Fitting a nanobody to a mixed aromatic and charged surface

A strand surface that interleaves aromatic rings and leucines with arginines and aspartates poses a double problem: a binder must cover the nonpolar groups without burying charges unpartnered. The target here, a peptidase C-terminal archaeal/bacterial domain-containing protein from an unclassified Streptomyces, presents such a surface. All structures and effects come from comparing computed models, not from measurement.

Target sequence: MALVGTGRVWPGRSDYYDVVLRAYVTYSIYVLPERSSVDFDVRVYDENDNLVAWDLAPDSDAACTVTPRWTGNFRIFVDSARGVGNYTISIQP

Starting nanobody: QVQLQESGGGLVQPGGSLRLSCAASGSTSGISLEGWYRQPPGKQREWVATIASNGNAKYADSVKGRFAISRDNAKNTVYLQMNDLKPEDTAVYYCNAFRMFGRSWGQGTQVTVSS

Numbering is sequential along each chain and follows no antibody scheme. Every substitution is in the binder, and each variant is built on and compared with the baseline, the best design so far.

The first variant combines T50Y, F98H, F101V and R103V. Originally, Thr50 touches target Trp54 and Leu56, Phe98 target Arg43 and Leu56, and Phe101 target Tyr16 and Phe77, while Arg103 pairs with target Asp41. Should the binder carry these substitutions, its predicted affinity will fall sharply. No reliable pose emerges, perhaps because aromatic packing and a salt bridge are disturbed together.

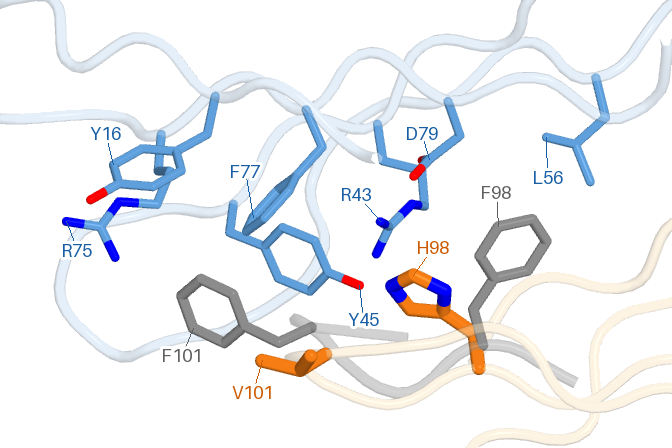
F98H and F101V overlaid on the earlier pose, with old side chains gray, new ones orange, and target residues, including Arg43 and Phe77, blue. In every panel, a dashed line is a polar contact in that particular model; a bond that most other predictions lack is treated as absent in the text.

F101Y and G102S alter the CDR3 ring lying against target Tyr16 and Phe77, and a glycine without steady contacts. Seemingly, this variant's predicted affinity is higher than the baseline's. Tyr101 keeps the packing and hydrogen-bonds to target Arg75, while Phe98 gains contact with target Asp79. The hydroxyl plausibly helps, although Ser102, itself free of the target, could influence the loop. Both substitutions are carried forward.

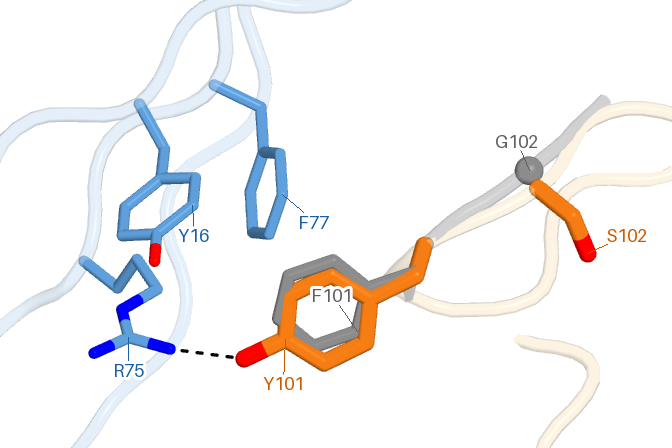
F101Y and G102S with target Tyr16, Arg75 and Phe77.

L33I, A52K, Y101F and R103E involve Leu33, resting on target Arg43, Leu51 and Trp54, and Ala52, also against that tryptophan, along with the new hydroxyl and the salt bridge. In their presence, modelled binding appears greatly diminished. The binder cannot be placed with confidence; repulsion between Glu103 and target Asp41 is one possible cause.

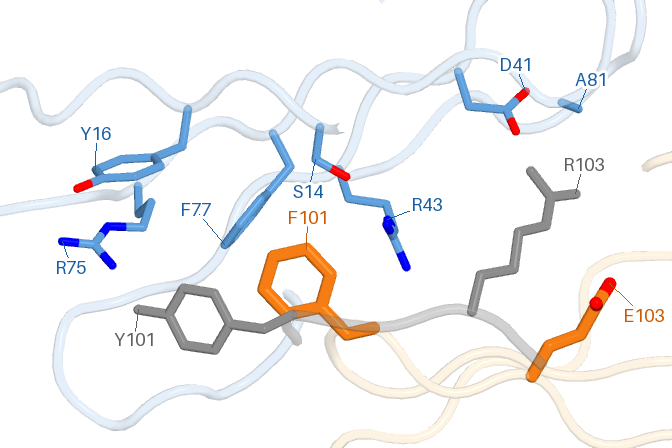
Y101F and R103E with target Asp41, Arg75 and Phe77.

L33Y, A52T, F98Y and R103H change residues covering target Arg43, Trp54 and Asp41. Should the binder carry them, its computed affinity will drop steeply. The pose is uncertain, possibly because larger, more polar groups crowd the contact while histidine, mostly neutral, replaces a paired charge.

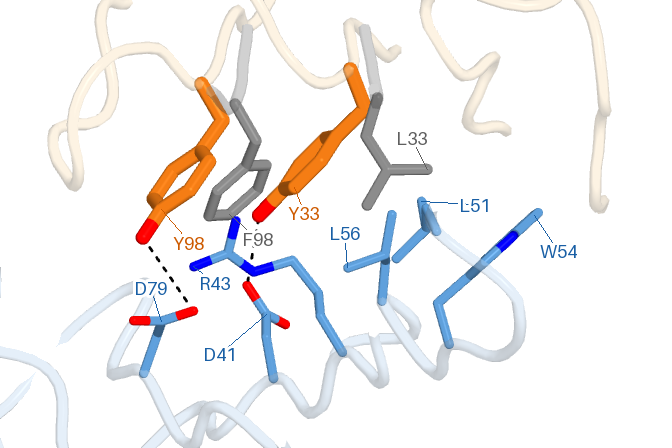
L33Y and F98Y with target Arg43, Trp54 and Leu56.

In CDR2, N56E and A57T replace an asparagine that grazes target Trp54 and an alanine with no stable partner. Predicted affinity seems far lower than the baseline's. Glu56 settles against the tryptophan, but framework Tyr37 leaves target Ala81, Arg45 loses its backbone hydrogen bond to target Arg82, and Phe98 leaves target Asp79. These distant losses suggest that the whole binder shifts, for reasons the local contacts do not reveal.

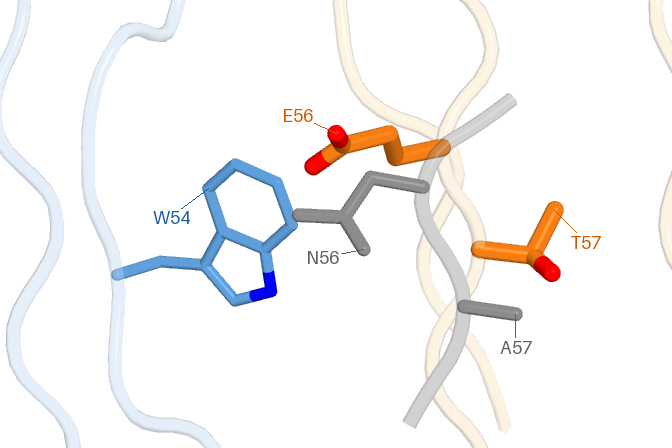
N56E and A57T with target Trp54.

L33F, F98W, R99N and Y101H affect the residues packed around target Arg43, an arginine brushing target Arg43 and Tyr45, and the tyrosine bonded to target Arg75. With these present, modelled binding appears much weaker. No dependable arrangement results, and the bulkier rings at binder positions 33 and 98 may compete for space.

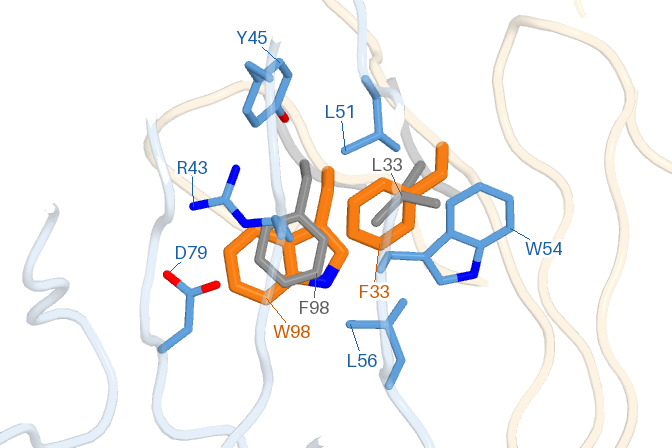
L33F and F98W with target Arg43, Leu51 and Leu56.

L33N, N56S, R99F and Y101D replace the well-packed Leu33 and Tyr101 and the lightly engaged Asn56 and Arg99. Should the binder take this set, its expected affinity will fall greatly. Its position is unresolved, probably because short polar side chains cover the target's leucines and aromatic rings poorly.

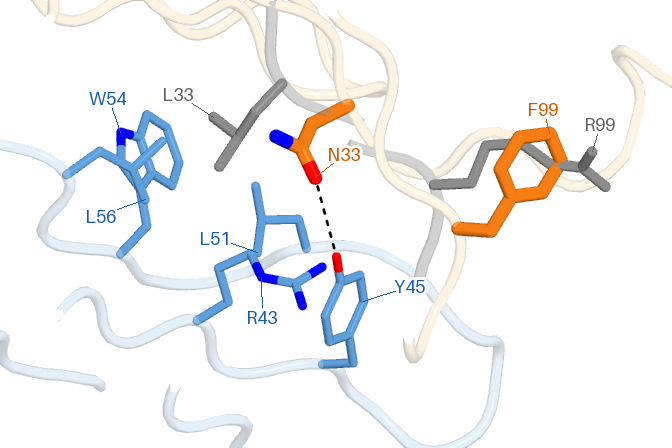
L33N and R99F with target Arg43, Tyr45 and Leu51.

A52T and N56R alter neighbours of target Trp54, while F98L and Y101L replace the rings on target Arg43 and Phe77. Seemingly, this variant's computed affinity lies far below the baseline's. There is no trustworthy pose to inspect, but leucine may be a poor substitute for flat aromatic faces.

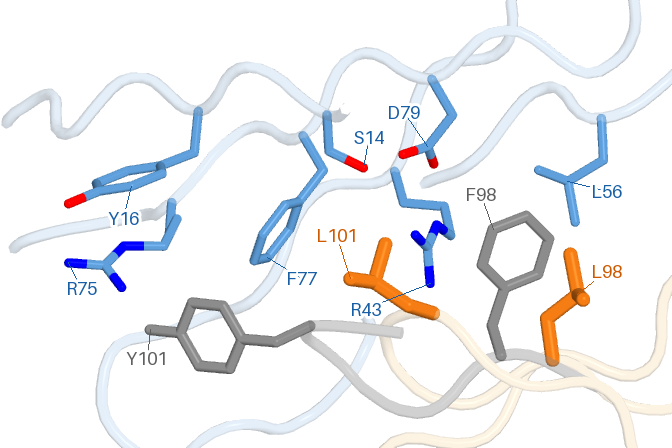
F98L and Y101L with target Tyr16, Arg43 and Phe77.

T28I, T50A, N56E and R99T come next. Thr28 has no lasting contact, Thr50 meets target Trp54 and Leu56, and Asn56 and Arg99 only skim the surface. In the presence of these substitutions, predicted binding appears enhanced. Ala50 still touches target Trp54, and Glu56 both packs against and hydrogen-bonds to it. Thr99 makes a backbone hydrogen bond to target Arg43, Leu33 reaches target Leu56, and Ile28 stays clear. Since N56E earlier accompanied a loss, its effect may depend on context, perhaps on the room left by Ala50. All four enter the baseline.

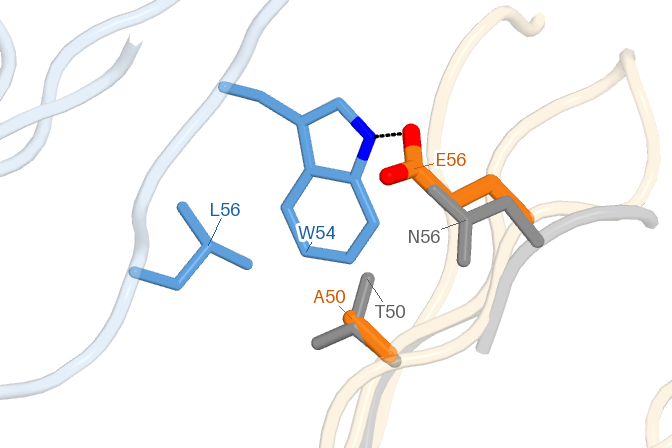
T50A and N56E with target Trp54 and Leu56.

S32T, L33V, K58R and Y101L change the hydrogen-bond partners of target Tyr45, the Trp54 backbone and Arg75, together with the central CDR1 leucine. Should the binder carry them, its predicted affinity will fall. Thr32 and Arg58 preserve the old contacts, but Val33 loses target Arg43 and Leu56, and Leu101 retains only target Phe77. Reduced packing is the likely cost.

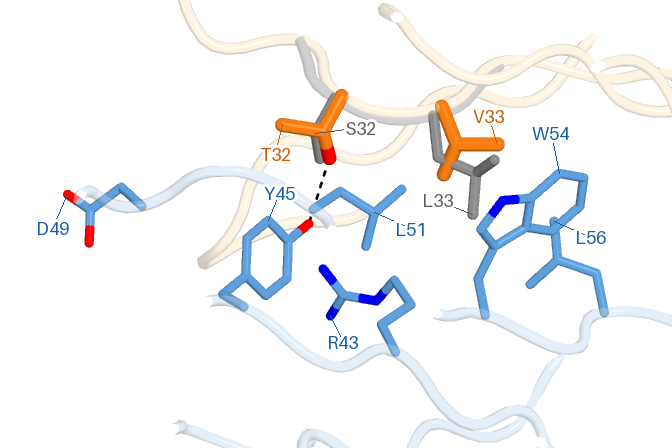
L33V and S32T with target Arg43, Tyr45 and Leu51.

N54P and F98L replace an asparagine glancing off target Leu51 and the ring spanning target Arg43, Leu56 and Asp79. Computed affinity seems lower than the baseline's. Pro54 has no steady partner and Leu98 reaches only the arginine; Glu56 also leaves target Trp54, and Tyr101 leaves target Tyr16. Either ring loss or a proline-constrained CDR2 could be responsible.

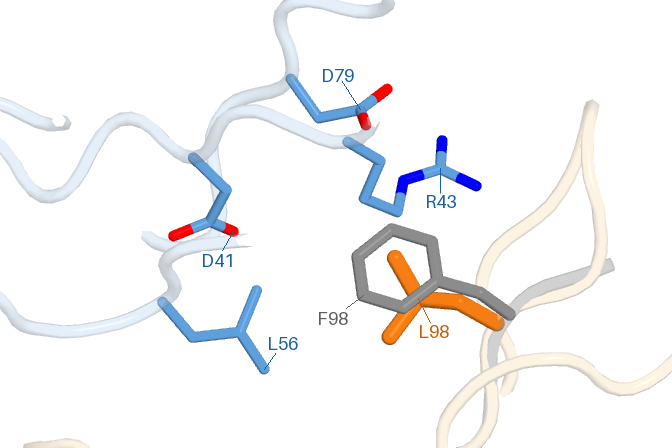
F98L with target Arg43, Leu56 and Asp79.

N54R, A57L, F98H and Y101M alter marginal contacts with target Leu51 and Trp54, and the rings on target Arg43 and Phe77. In their presence, modelled binding appears diminished. Arg54 hydrogen-bonds to target Asn50 and His98 to target Arg43, while Leu57 remains marginal. However, His98 misses target Leu56 and Met101 keeps only target Phe77, suggesting that the new bonds do not repay the lost contacts.

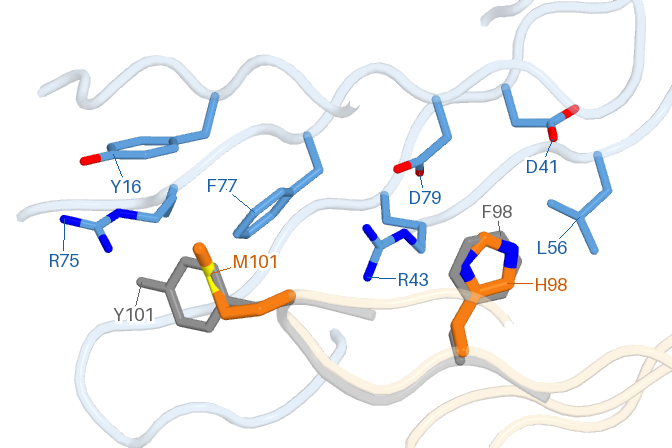
F98H and Y101M with target Arg43, Leu56 and Phe77.

A50W, E56Y, K58V and Y101F rework the residues surrounding target Trp54 and the contact with target Arg75. Should the binder adopt them, its expected affinity will drop sharply. No convincing complex forms in the model, possibly because large rings crowd the target tryptophan as hydrogen-bonding groups are removed.

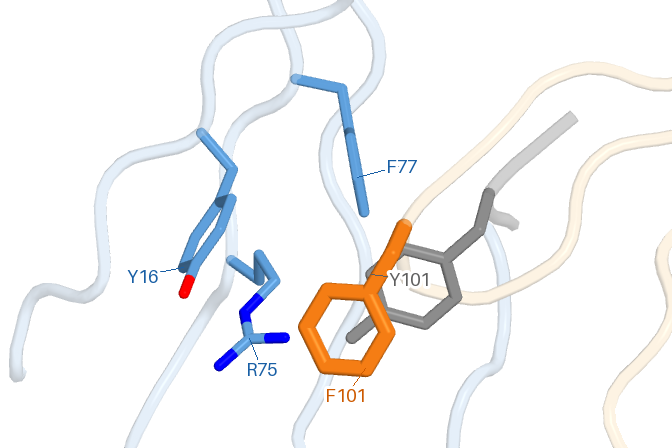
Y101F with target Tyr16, Arg75 and Phe77.

A52Q and Y101I replace the alanine against target Trp54 and the tyrosine against target Tyr16, Arg75 and Phe77. Seemingly, predicted affinity is far lower than the baseline's. Gln52 hydrogen-bonds to target Trp54 and the target Leu51 backbone, but Glu56 loses the tryptophan and Ile101 disengages. Glutamine may simply displace an existing partner, leaving the CDR3 loss uncompensated.

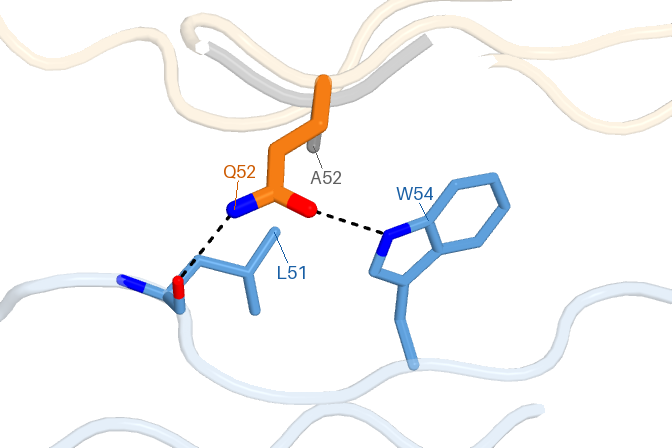
A52Q with target Leu51 and Trp54.

I51E and K58R change an isoleucine without steady target contact and a lysine bonded to the backbone of target Trp54. In their presence, computed binding appears essentially unaffected, and the baseline stands. Glu51 stays off the interface and Arg58 reproduces lysine's contacts, so either long, basic side chain probably serves.

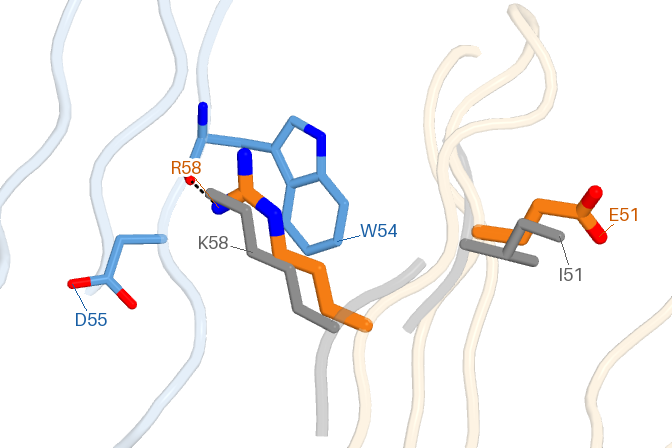
K58R and I51E with target Trp54 and Asp55.

L33F and R103E replace the leucine among target Arg43, Leu51, Trp54 and Leu56, and the arginine paired with target Asp41. Should the binder carry both, its predicted affinity will fall steeply. Phe33 misses the tryptophan, Glu103 has no stable contact, and binder Tyr37 and Phe98 lose packing. Charge repulsion and excess bulk may both contribute.

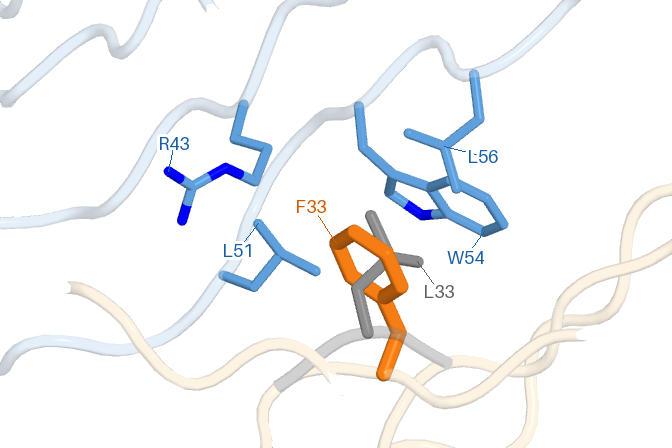
L33F with target Arg43, Leu51, Trp54 and Leu56.

S32V, F98Q, T99D and Y101E alter partners of target Tyr45, Arg43 and Phe77. This variant's modelled affinity seems much lower than the baseline's. Val32 packs without serine's hydrogen bond, Gln98 makes only faint contact and Glu101 detaches, although Asp99 preserves the backbone bond. Flexible polar chains apparently cannot stand in for the rings.

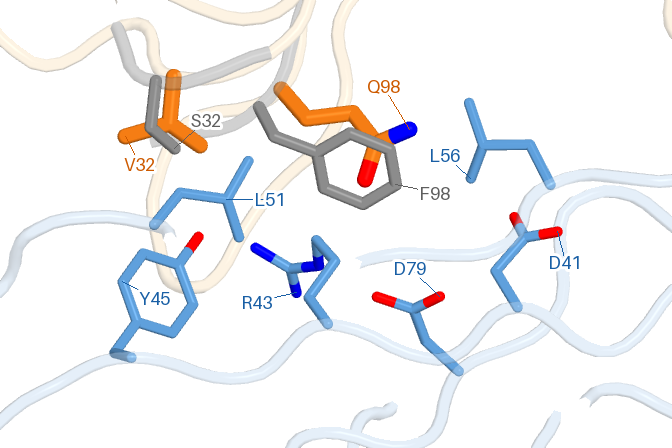
F98Q and S32V with target Arg43, Tyr45 and Leu56.

L33F, E56D, F98S and Y101E change residues covering target Trp54, Arg43 and Phe77. With these present, predicted binding appears severely diminished. Phe33 again misses the tryptophan, the shorter Asp56 scarcely reaches it, and Ser98 and Glu101 lack steady partners. Contacts with target Ala81 and Arg82 also lapse, suggesting a general loosening.

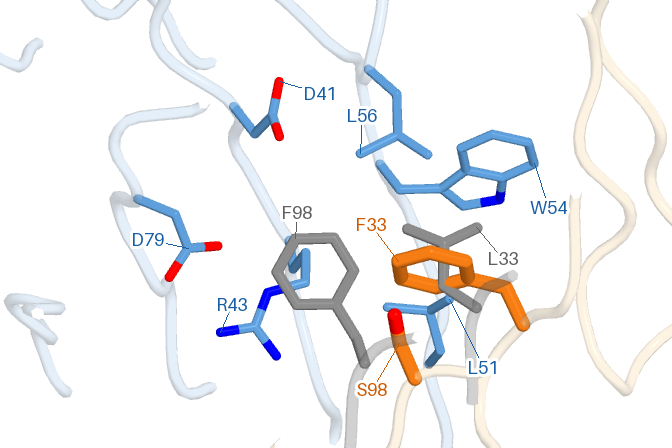
L33F and F98S with target Arg43, Trp54 and Leu56.

L33I, E56V, F98Y and T99R again involve residues on target Trp54 and Arg43. Should the binder carry them, its computed affinity will fall. Ile33 and Arg99 maintain their contacts, whereas Val56 hardly meets the tryptophan. Tyr98 hydrogen-bonds to target Asp41 while Arg103 loses its salt bridge there, which suggests competition for the carboxylate. Framework contacts with target Ala81 and Arg82 are also lost.

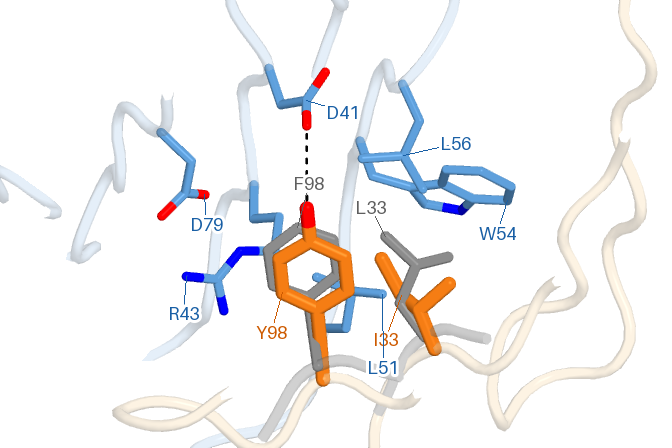
L33I and F98Y with target Asp41, Arg43 and Trp54.

The best design overall carries T28I, T50A, N56E, R99T, F101Y and G102S. It is predicted to bind far better than the starting nanobody, through a confidently modelled interface.

Final sequence: QVQLQESGGGLVQPGGSLRLSCAASGSISGISLEGWYRQPPGKQREWVAAIASNGEAKYADSVKGRFAISRDNAKNTVYLQMNDLKPEDTAVYYCNAFTMYSRSWGQGTQVTVSS

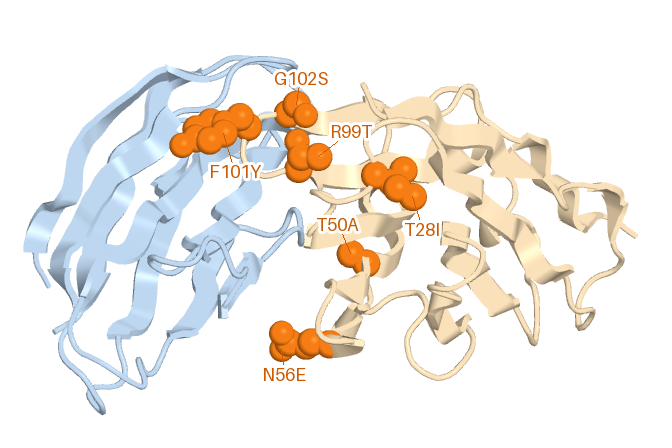
The final complex, with the target pale blue, the binder pale orange and the substituted side chains as orange spheres.

The predictions favor a closely fitted nonpolar core: a leucine-sized side chain at binder position 33 and phenylalanine at 98 over target Arg43 and Leu56, and tyrosine at 101, packing against target Tyr16 and Phe77 and bonding to target Arg75. Around target Trp54, they favor small residues at binder positions 50 and 52, glutamate at 56 in that setting, and lysine or arginine at 58. Binder Ser32 supplies a hydroxyl to target Tyr45 and Arg103 a positive charge to target Asp41, while position 99 bonds through the backbone with varied side chains. Binder Met100 and framework Tyr37, Gln44, Arg45 and Trp47 complete the interface but remain untested.

The predictions disfavor added bulk at binder positions 33, 50 and 52, loss of the rings at 98 and 101, and acidic residues at 101 or 103. Because the substitutions come in groups, these preferences are inferences. Across them, a new hydrogen bond accompanies a predicted gain only where the core packing and the salt bridge survive.